Target, a DUF1579 domain-containing protein from a Candidatus Bathyarchaeota archaeon: MQLIVEPSLLDKMVGRWVLRGTIARKAVVHDVNSDWVLGRHYVRIHEVSREKGTDGQSEYESMVFVARNDKGEYSCVWLDVFGGLSVLSIGAASQTGTELPFSFRNERGEVDLRNVFAYNPKDDSWEWRIDNIQNGLDKEFARVRLTRRETTESD

Starting nanobody binder, numbered sequentially along the chain: QVQLQESGGGLVQAGGSLRLSCAASGRSFRKLNMGWFRQAPGKEREFVATIRALRGTTYYTDSVKGRFTISRDNAKNTVYLQMNSLKPDDTAVYYCAAGYGFGDEYGTEEDYDYWGQGTQVTVSS

Folding the sequences together gives this model.
Amino acid sequence: MQLIVEPSLLDKMVGRWVLRGTIARKAVVHDVNSDWVLGRHYVRIHEVSREKGTDGQSEYESMVFVARNDKGEYSCVWLDVFGGLSVLSIGAASQTGTELPFSFRNERGEVDLRNVFAYNPKDDSWEWRIDNIQNGLDKEFARVRLTRRETTESD
Amino acid sequence: QVQLQESGGGLVQAGGSLRLSCAASGRSFRKLNMGWFRQAPGKEREFVATIRALRGTTYYTDSVKGRFTISRDNAKNTVYLQMNSLKPDDTAVYYCAAGYGFGDEYGTEEDYDYWGQGTQVTVSS
């Protein structure tokens, strides 16, 4: 008897990526390194901008930890250079097709931010879409595409 | 959507001081670059000061350096403009502005996405 195991969306996220697109209406290029961590219970998504500020440090850096529970529900914690870790940093998603539409809630329990990780199996790439939400209206914050980093690129 | 509400404007004698406040929405405040612009009658709106989200770096237009101080309080979701040694030329409507950009572009209205209604500052001689 042959066991066939399909890779999860988290398996598809693992690897080294280049992120390109717009964030806050500005063109960006970020490096993304994702790995299984902590006994393969979490994927850590480490994102670092190639753009540098006036002090020579990266303009943006984040670490997002993503996990899927026994019921198939996804949670993440979004940690970045702006700090301010709280319950507002926790996102939740149910997989929809090849997408993980993470919703983040404000202090009143209302969804006010959505970060969708959309996988494209045809070319093994991701699109990440971030929207601010007020009264059911989405306002685009980021539209970026991740493609796998080639082994000949400098680290 | 970010909402901004200025307060603290008013009438003050030359040489005096005034502190403007601007309250912003809660979730995104740590990520907001906050700024102050002003518009005097018959003039274009001009940049005054900004405090950047990343590392809290501040920038000022030359005419206010050494007299004005911008600061932020992330616990209160508020940005402040302390204005000292006020001059009649500082008379204007002062606007709070906010934007999410990661770069160091700060001096034009295009760098900011959200705007308050403005508060009048009048400096009498």

All structures and binding outcomes described here were computational predictions rather than measurements.

## Variant 1

Mutating lysine 31 to tyrosine and glycine 103 to tyrosine made for a far worse predicted binder than the starting design, which remained the baseline. Binder Lys31 had formed a salt bridge with target Asp80 and lain against target Phe82. The variant could not be placed reliably, so lost charge and added bulk were only possible causes.

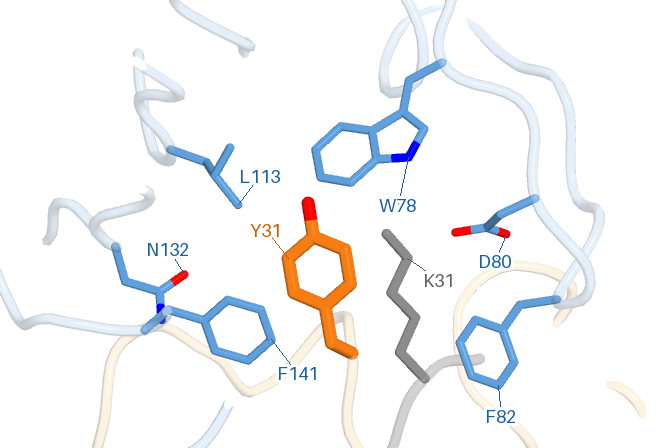
Lysine 31 to tyrosine near target Asp80 and Phe82, with the old side chain gray, the new one orange and target residues blue. Throughout, dashed lines are the polar contacts of just the one model drawn; some don't hold up in repeat predictions, and the text doesn't count them.

## Variant 2

Introducing lysine 31 to arginine and tyrosine 100 to tryptophan raised predicted affinity, and this variant became the baseline. Binder Arg31 preserved the contacts with target Asp80 and Phe82, while binder Trp100 reached target Ala24 as well as Phe141. The larger ring may have buried more nonpolar surface, although neither mutation was tested alone.

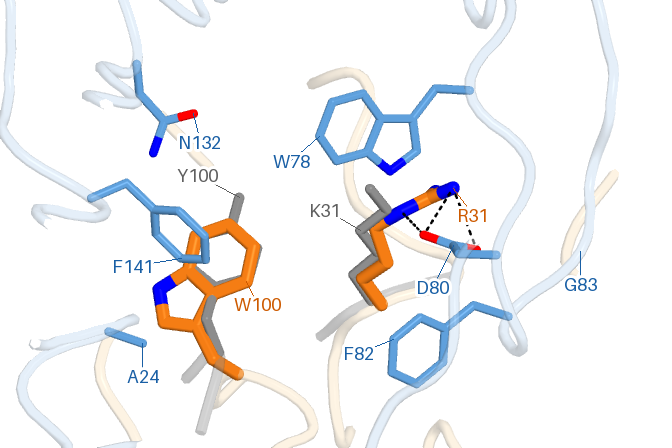
Lysine 31 to arginine and tyrosine 100 to tryptophan, with target Ala24, Asp80, Phe82 and Phe141.

## Variant 3

Changing arginine 55 to asparagine and phenylalanine 102 to leucine did not appreciably alter modelled binding, and the baseline stood. Binder position 55 lost its salt bridge to target Asp55. Binder Leu102 still met target Ile23 and Tyr60, but not Ala24 or Phe141. The contacts did not explain why these losses were tolerated.

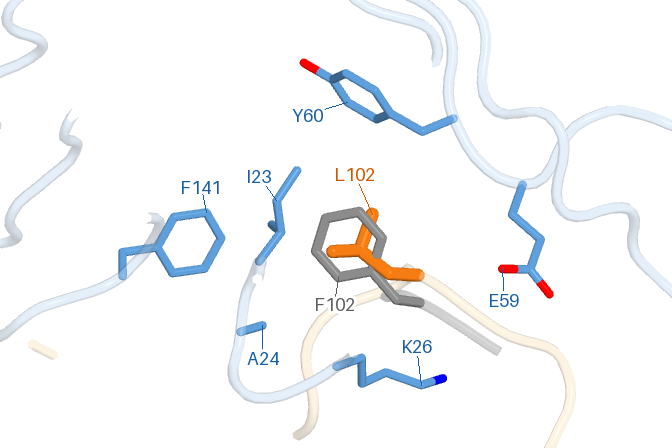
Phenylalanine 102 to leucine, with target Ile23, Ala24, Tyr60 and Phe141.

## Variant 4

Together, arginine 31 to lysine, leucine 54 to glycine and tryptophan 100 to tyrosine gave a much poorer predicted binder and were discarded. Reversing both earlier mutations removed contacts with target Asp80 and Ala24. Glycine, lacking a side chain, also could not replace leucine's packing against target Glu59, Val81 and Phe82.

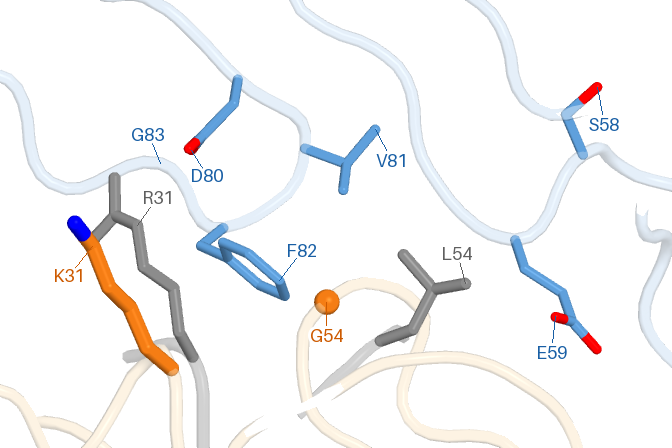
Leucine 54 to glycine and arginine 31 to lysine, with target Glu59, Asp80, Val81 and Phe82.

## Variant 5

Introducing phenylalanine 102 to tryptophan, glycine 103 to histidine, glutamate 105 to isoleucine and aspartate 113 to glutamate increased computed affinity, establishing a new baseline. Binder Trp102 stayed against target Ile23, Tyr60 and Phe141 and exchanged Ala24 for Phe82, a largely aromatic setting that plausibly suited its broad ring. Binder His103 hydrogen-bonded to the target Ile23 backbone and rested against target Lys26, which binder Ile105 only grazed. Binder Glu113 kept the salt bridge to target Arg25 and added packing. The individual contributions could not be separated.

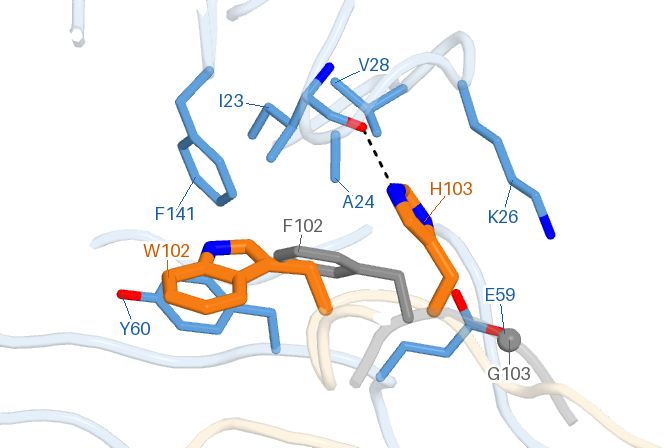
Phenylalanine 102 to tryptophan and glycine 103 to histidine, with target Ile23, Lys26, Tyr60 and Phe141.

## Variant 6

In this binder, arginine 30 to asparagine, arginine 31 to lysine, tryptophan 102 to phenylalanine and histidine 103 to asparagine sharply reduced predicted binding and were not kept. Binder Phe102 retained tryptophan's partners, but Asn103 lost histidine's contacts with target Ile23 and Lys26. Binder Asn30 gave up packing along target Phe82 to Gly84, and binder Lys31 lacked arginine's hydrogen bond to the target Gly83 backbone. These losses may have compounded.

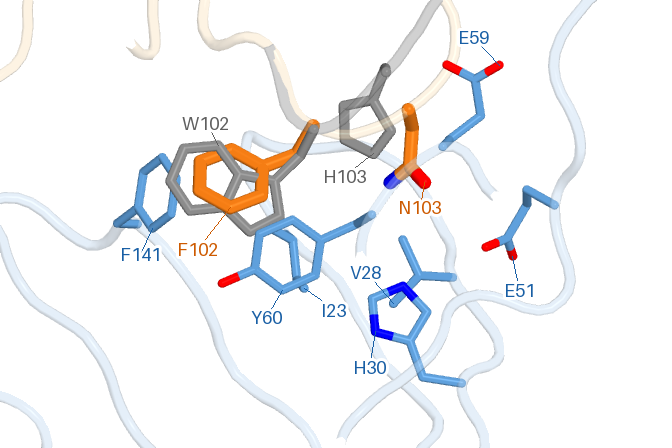
Tryptophan 102 to phenylalanine and histidine 103 to asparagine, with target Ile23, Glu59, Tyr60 and Phe141.

## Variant 7

Combining arginine 31 to asparagine, arginine 55 to lysine and glycine 101 to serine produced a far worse modelled binder with no dependable placement, leaving the baseline unchanged. Short, neutral asparagine could not reproduce the salt bridge to target Asp80, though the other mutations may also have mattered.

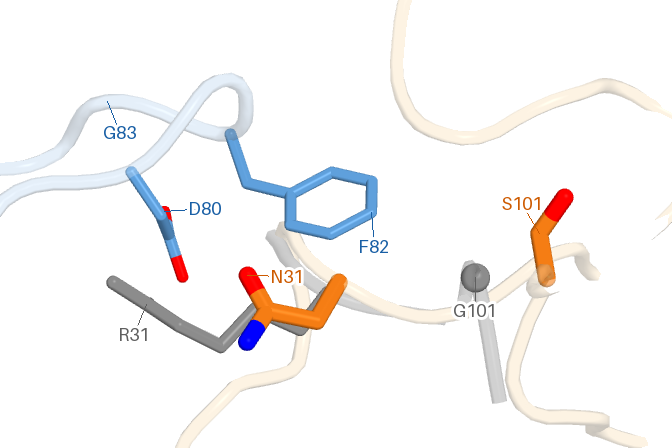
Arginine 31 to asparagine and glycine 101 to serine, with target Asp80, Phe82 and Gly83.

## Variant 8

Introducing arginine 27 to serine, arginine 30 to leucine and methionine 34 to isoleucine raised expected affinity, and all three entered the baseline. The arginines' contacts, including a salt bridge to target Asp112 and packing along target Phe82 to Gly84, dwindled to glancing ones. Binder position 34 had no persistent contact before or after. Meanwhile, binder Gln1 gained hydrogen bonds to target Asp112 and Asn135, perhaps because the smaller residue at position 27 left it room.

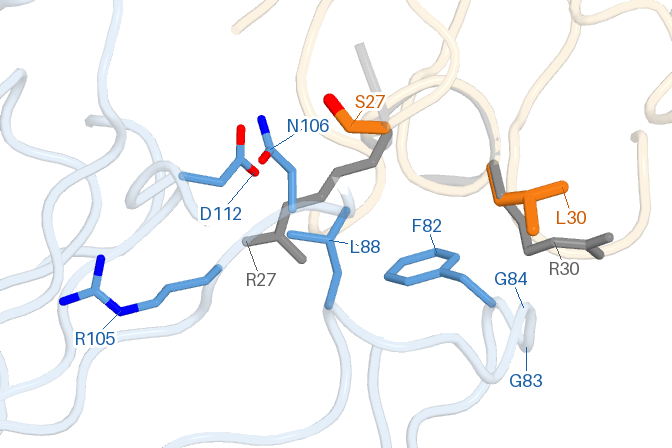
Arginine 27 to serine and arginine 30 to leucine, with target Phe82, Gly84, Leu88 and Asp112.

## Variant 9

Mutating threonine 57 to lysine and glycine 99 to glutamine reduced computed binding, so the baseline was retained. Binder Lys57 merely brushed target Thr54, and binder Gln99 made no lasting contact. The effect may have been indirect, since binder His103 shifted from target Ile23 and Lys26 to Ala24, and binder Asp104 lost its backbone hydrogen bond to target Glu59.

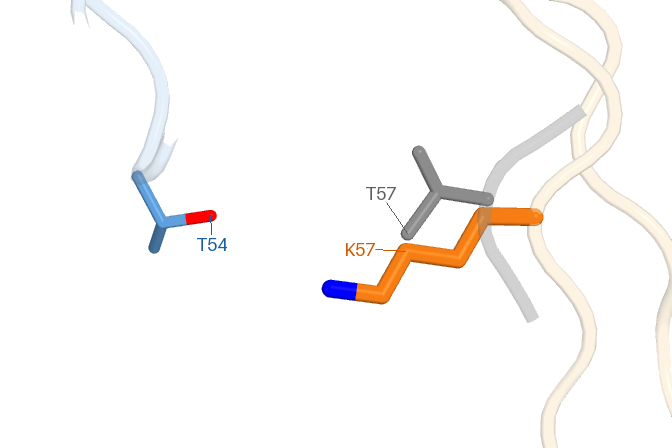
Threonine 57 to lysine, with target Thr54.

## Variant 10

Together, tryptophan 102 to phenylalanine, isoleucine 105 to leucine, tyrosine 112 to threonine and tyrosine 114 to arginine made for a much weaker predicted binder and were dropped. No reliable complex emerged. Binder Tyr114 had lain against target Gln134 and hydrogen-bonded to target Lys139, whose positive charge might have repelled an arginine.

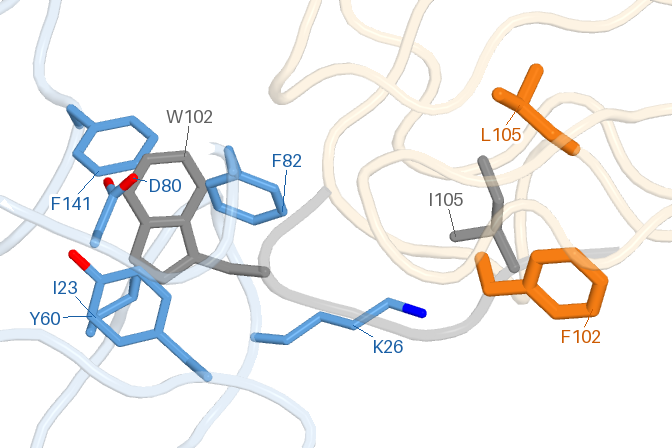
Tryptophan 102 to phenylalanine and isoleucine 105 to leucine, overlaid on the baseline pose, with target Ile23, Lys26, Tyr60 and Phe82.

## Variant 11

Introducing serine 28 to glycine and threonine 108 to serine lowered predicted affinity, and neither was adopted. Neither position steadily contacted the target, yet binder Gln1 lost its hydrogen bonds to target Asp112 and Asn135. Added loop flexibility from glycine was one possible explanation.

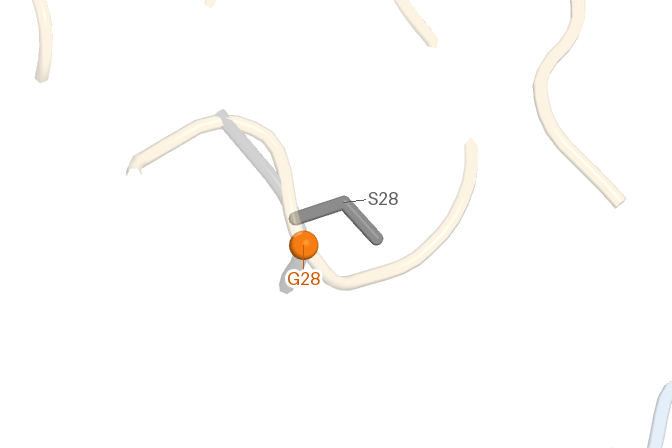
Serine 28 to glycine, with no target residue near enough to draw.

## Variant 12

Changing serine 27 to arginine, leucine 30 to asparagine and tryptophan 102 to phenylalanine weakened modelled binding, and the baseline held. Binder positions 30 and 102 kept their partners. Binder Arg27 recovered its salt bridge to target Asp112 while binder Gln1 lost its bonds to target Asp112 and Asn135, suggesting that the two competed for this patch.

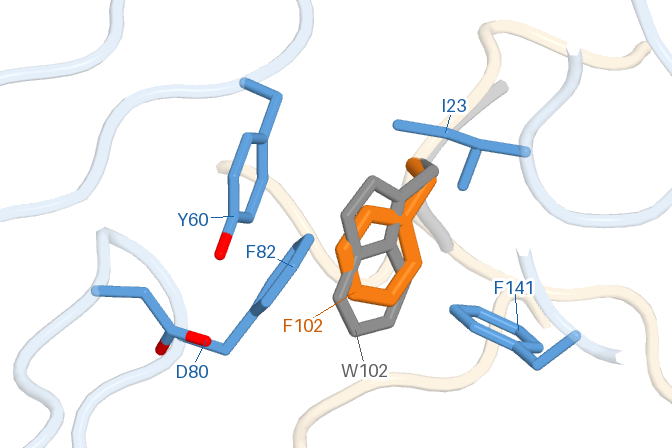
Tryptophan 102 to phenylalanine, with target Ile23, Tyr60, Phe82 and Phe141.

## Variant 13

Combining arginine 31 to tyrosine, arginine 52 to asparagine and glutamate 113 to glutamine gave a far poorer predicted binder, which lacked a credible pose and was set aside. The replaced residues had formed salt bridges with target Asp80, Glu59, and both Arg25 and Lys139, respectively. Neutralizing all three probably removed much of the charge complementarity.

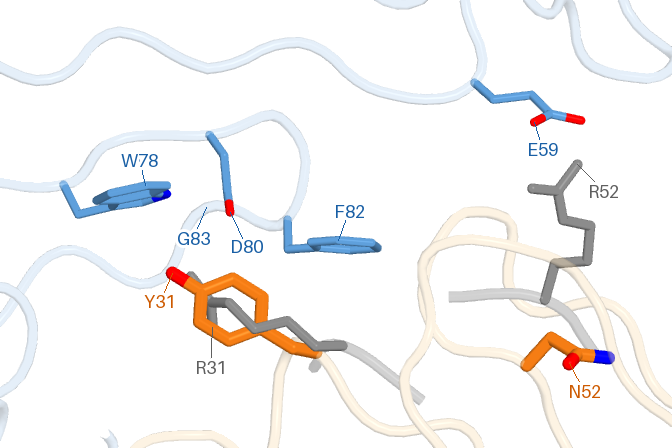
Arginine 31 to tyrosine and arginine 52 to asparagine, with target Glu59, Asp80 and Phe82.

## Variant 14

Introducing arginine 31 to methionine, arginine 52 to alanine and aspartate 104 to proline greatly lowered computed affinity and left the pose uncertain, so the baseline remained. Nonpolar side chains could not form salt bridges with target Asp80 and Glu59. Proline, which has no amide hydrogen, may also have broken the backbone hydrogen bond to target Glu59.

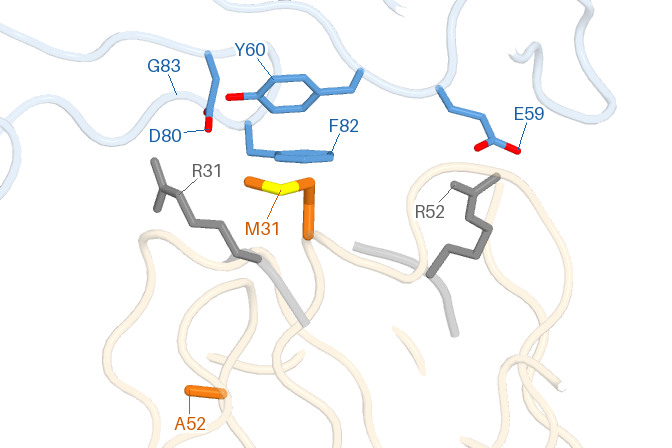
Arginine 31 to methionine and arginine 52 to alanine, with target Glu59, Asp80 and Phe82.

## Variant 15

In this binder, arginine 52 to lysine and glycine 99 to glutamine reduced predicted binding and were not carried forward. Despite its charge, binder Lys52 did not maintain the salt bridge to target Glu59. Binder His103 and Asp104 lost the same contacts as in variant 9, suggesting that the shared Gln99 reshaped their loop.

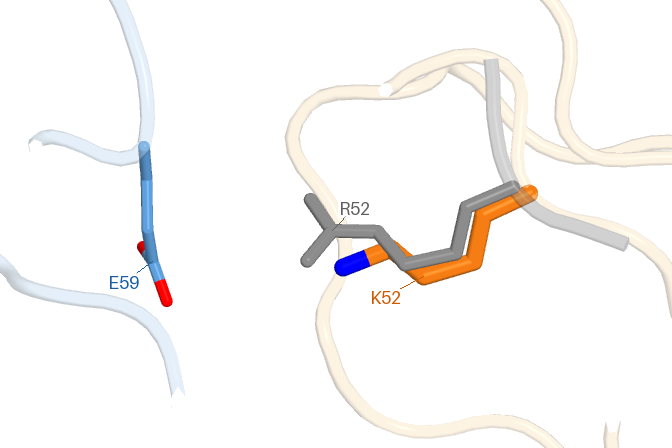
Arginine 52 to lysine, with target Glu59.

## Variant 16

Mutating arginine 55 to glutamine, tryptophan 100 to phenylalanine and glutamate 113 to valine made for a far worse computed binder without a trustworthy pose, and the baseline stood. The charges that had paired with target Asp55, Arg25 and Lys139 were gone, and the ring facing target Ala24 and Phe141 was smaller. Because variant 3 had tolerated a neutral residue at binder position 55, the other two mutations seemed likelier causes.

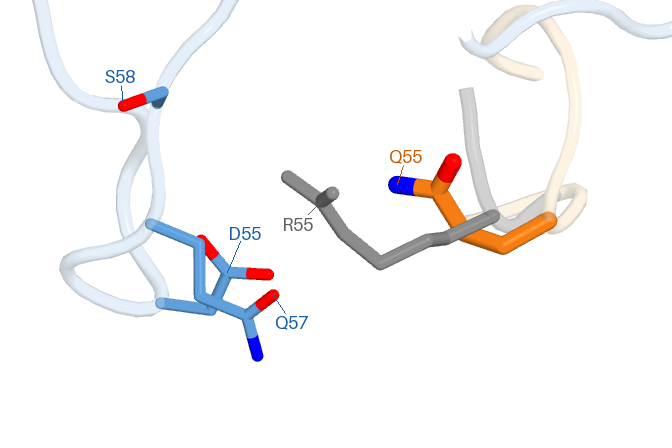
Arginine 55 to glutamine, overlaid on the baseline pose, with target Asp55, Gln57 and Ser58.

## Variant 17

Introducing arginine 52 to tyrosine, arginine 55 to glutamate and tryptophan 100 to lysine steeply lowered expected affinity, and the variant was discarded. Its placement was unresolved, but the chemistry suggested three liabilities. Tyrosine removed the charge paired with target Glu59, glutamate could repel target Asp55, and lysine brought charge to nonpolar target Ala24 and Phe141.

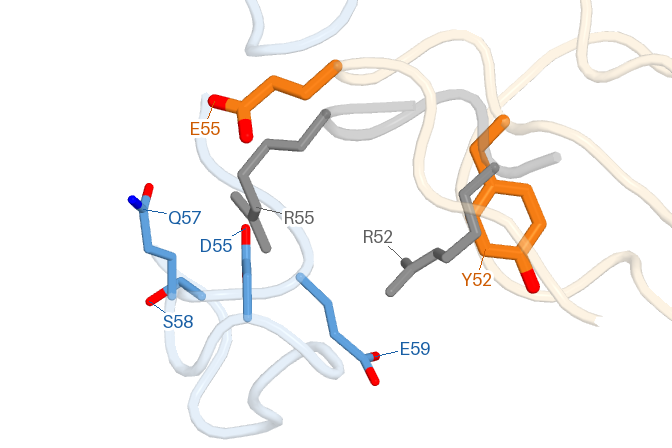
Arginine 55 to glutamate and arginine 52 to tyrosine, with target Asp55, Gln57 and Glu59.

## Variant 18

Changing glycine 101 to phenylalanine, glutamate 110 to glutamine and glutamate 113 to glutamine severely reduced modelled binding and yielded no convincing complex, so none was kept. Binder Gly101 had lightly touched target Glu59 and Phe82, where a ring might not fit. Binder Glu110 had bonded to target Arg25 through its backbone, which glutamine could preserve, whereas binder Gln113 could not form salt bridges with target Arg25 and Lys139.

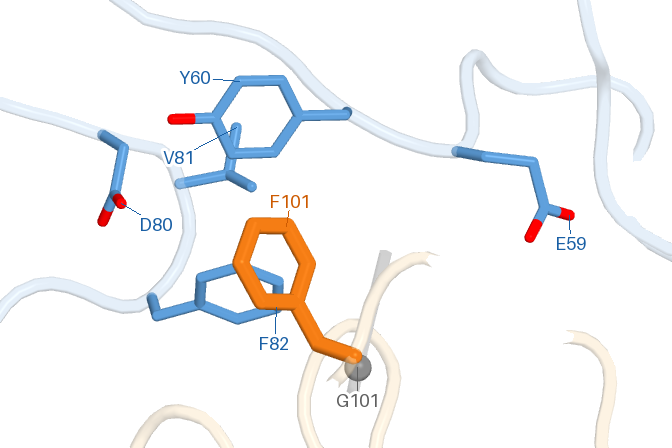
Glycine 101 to phenylalanine, overlaid on the baseline pose, with target Glu59, Tyr60 and Phe82.

## Final design and target preferences

Variant 8, which included the mutations of variants 2 and 5, was the best design and was predicted to bind far better than the starting nanobody.

Final sequence: QVQLQESGGGLVQAGGSLRLSCAASGSSFLRLNIGWFRQAPGKEREFVATIRALRGTTYYTDSVKGRFTISRDNAKNTVYLQMNSLKPDDTAVYYCAAGWGWHDIYGTEEDYEYWGQGTQVTVSS

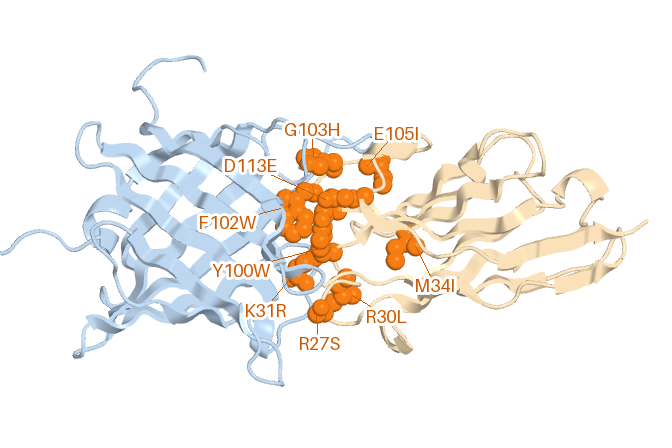
The final complex, with the target pale blue, the binder pale orange and side chains that differ from the start as orange spheres.

The predictions favored a hydrophobic core with complementary charges around it, although every positional preference was inferred from combined mutations. Tryptophans at binder positions 100 and 102 covered target Ile23, Ala24, Tyr60, Phe82 and Phe141, supported by binder Leu54 against target Val81 and Phe82 and binder His103 at the target Ile23 backbone. Binder Arg31, Arg52 and the apparently more dispensable Arg55 paired with target Asp80, Glu59 and Asp55, respectively. Acidic binder Asp111 and Glu113 matched target Lys26, Arg25 and Lys139, with binder Tyr114 also engaging that last lysine.

The predictions also favored serine over arginine at binder position 27, possibly freeing Gln1 to bond to the target. They disfavored combinations that neutralized binder positions 31, 52 or 113, shrank Trp100, enlarged Gly99 or Gly101, or put glycine at position 28 or 54.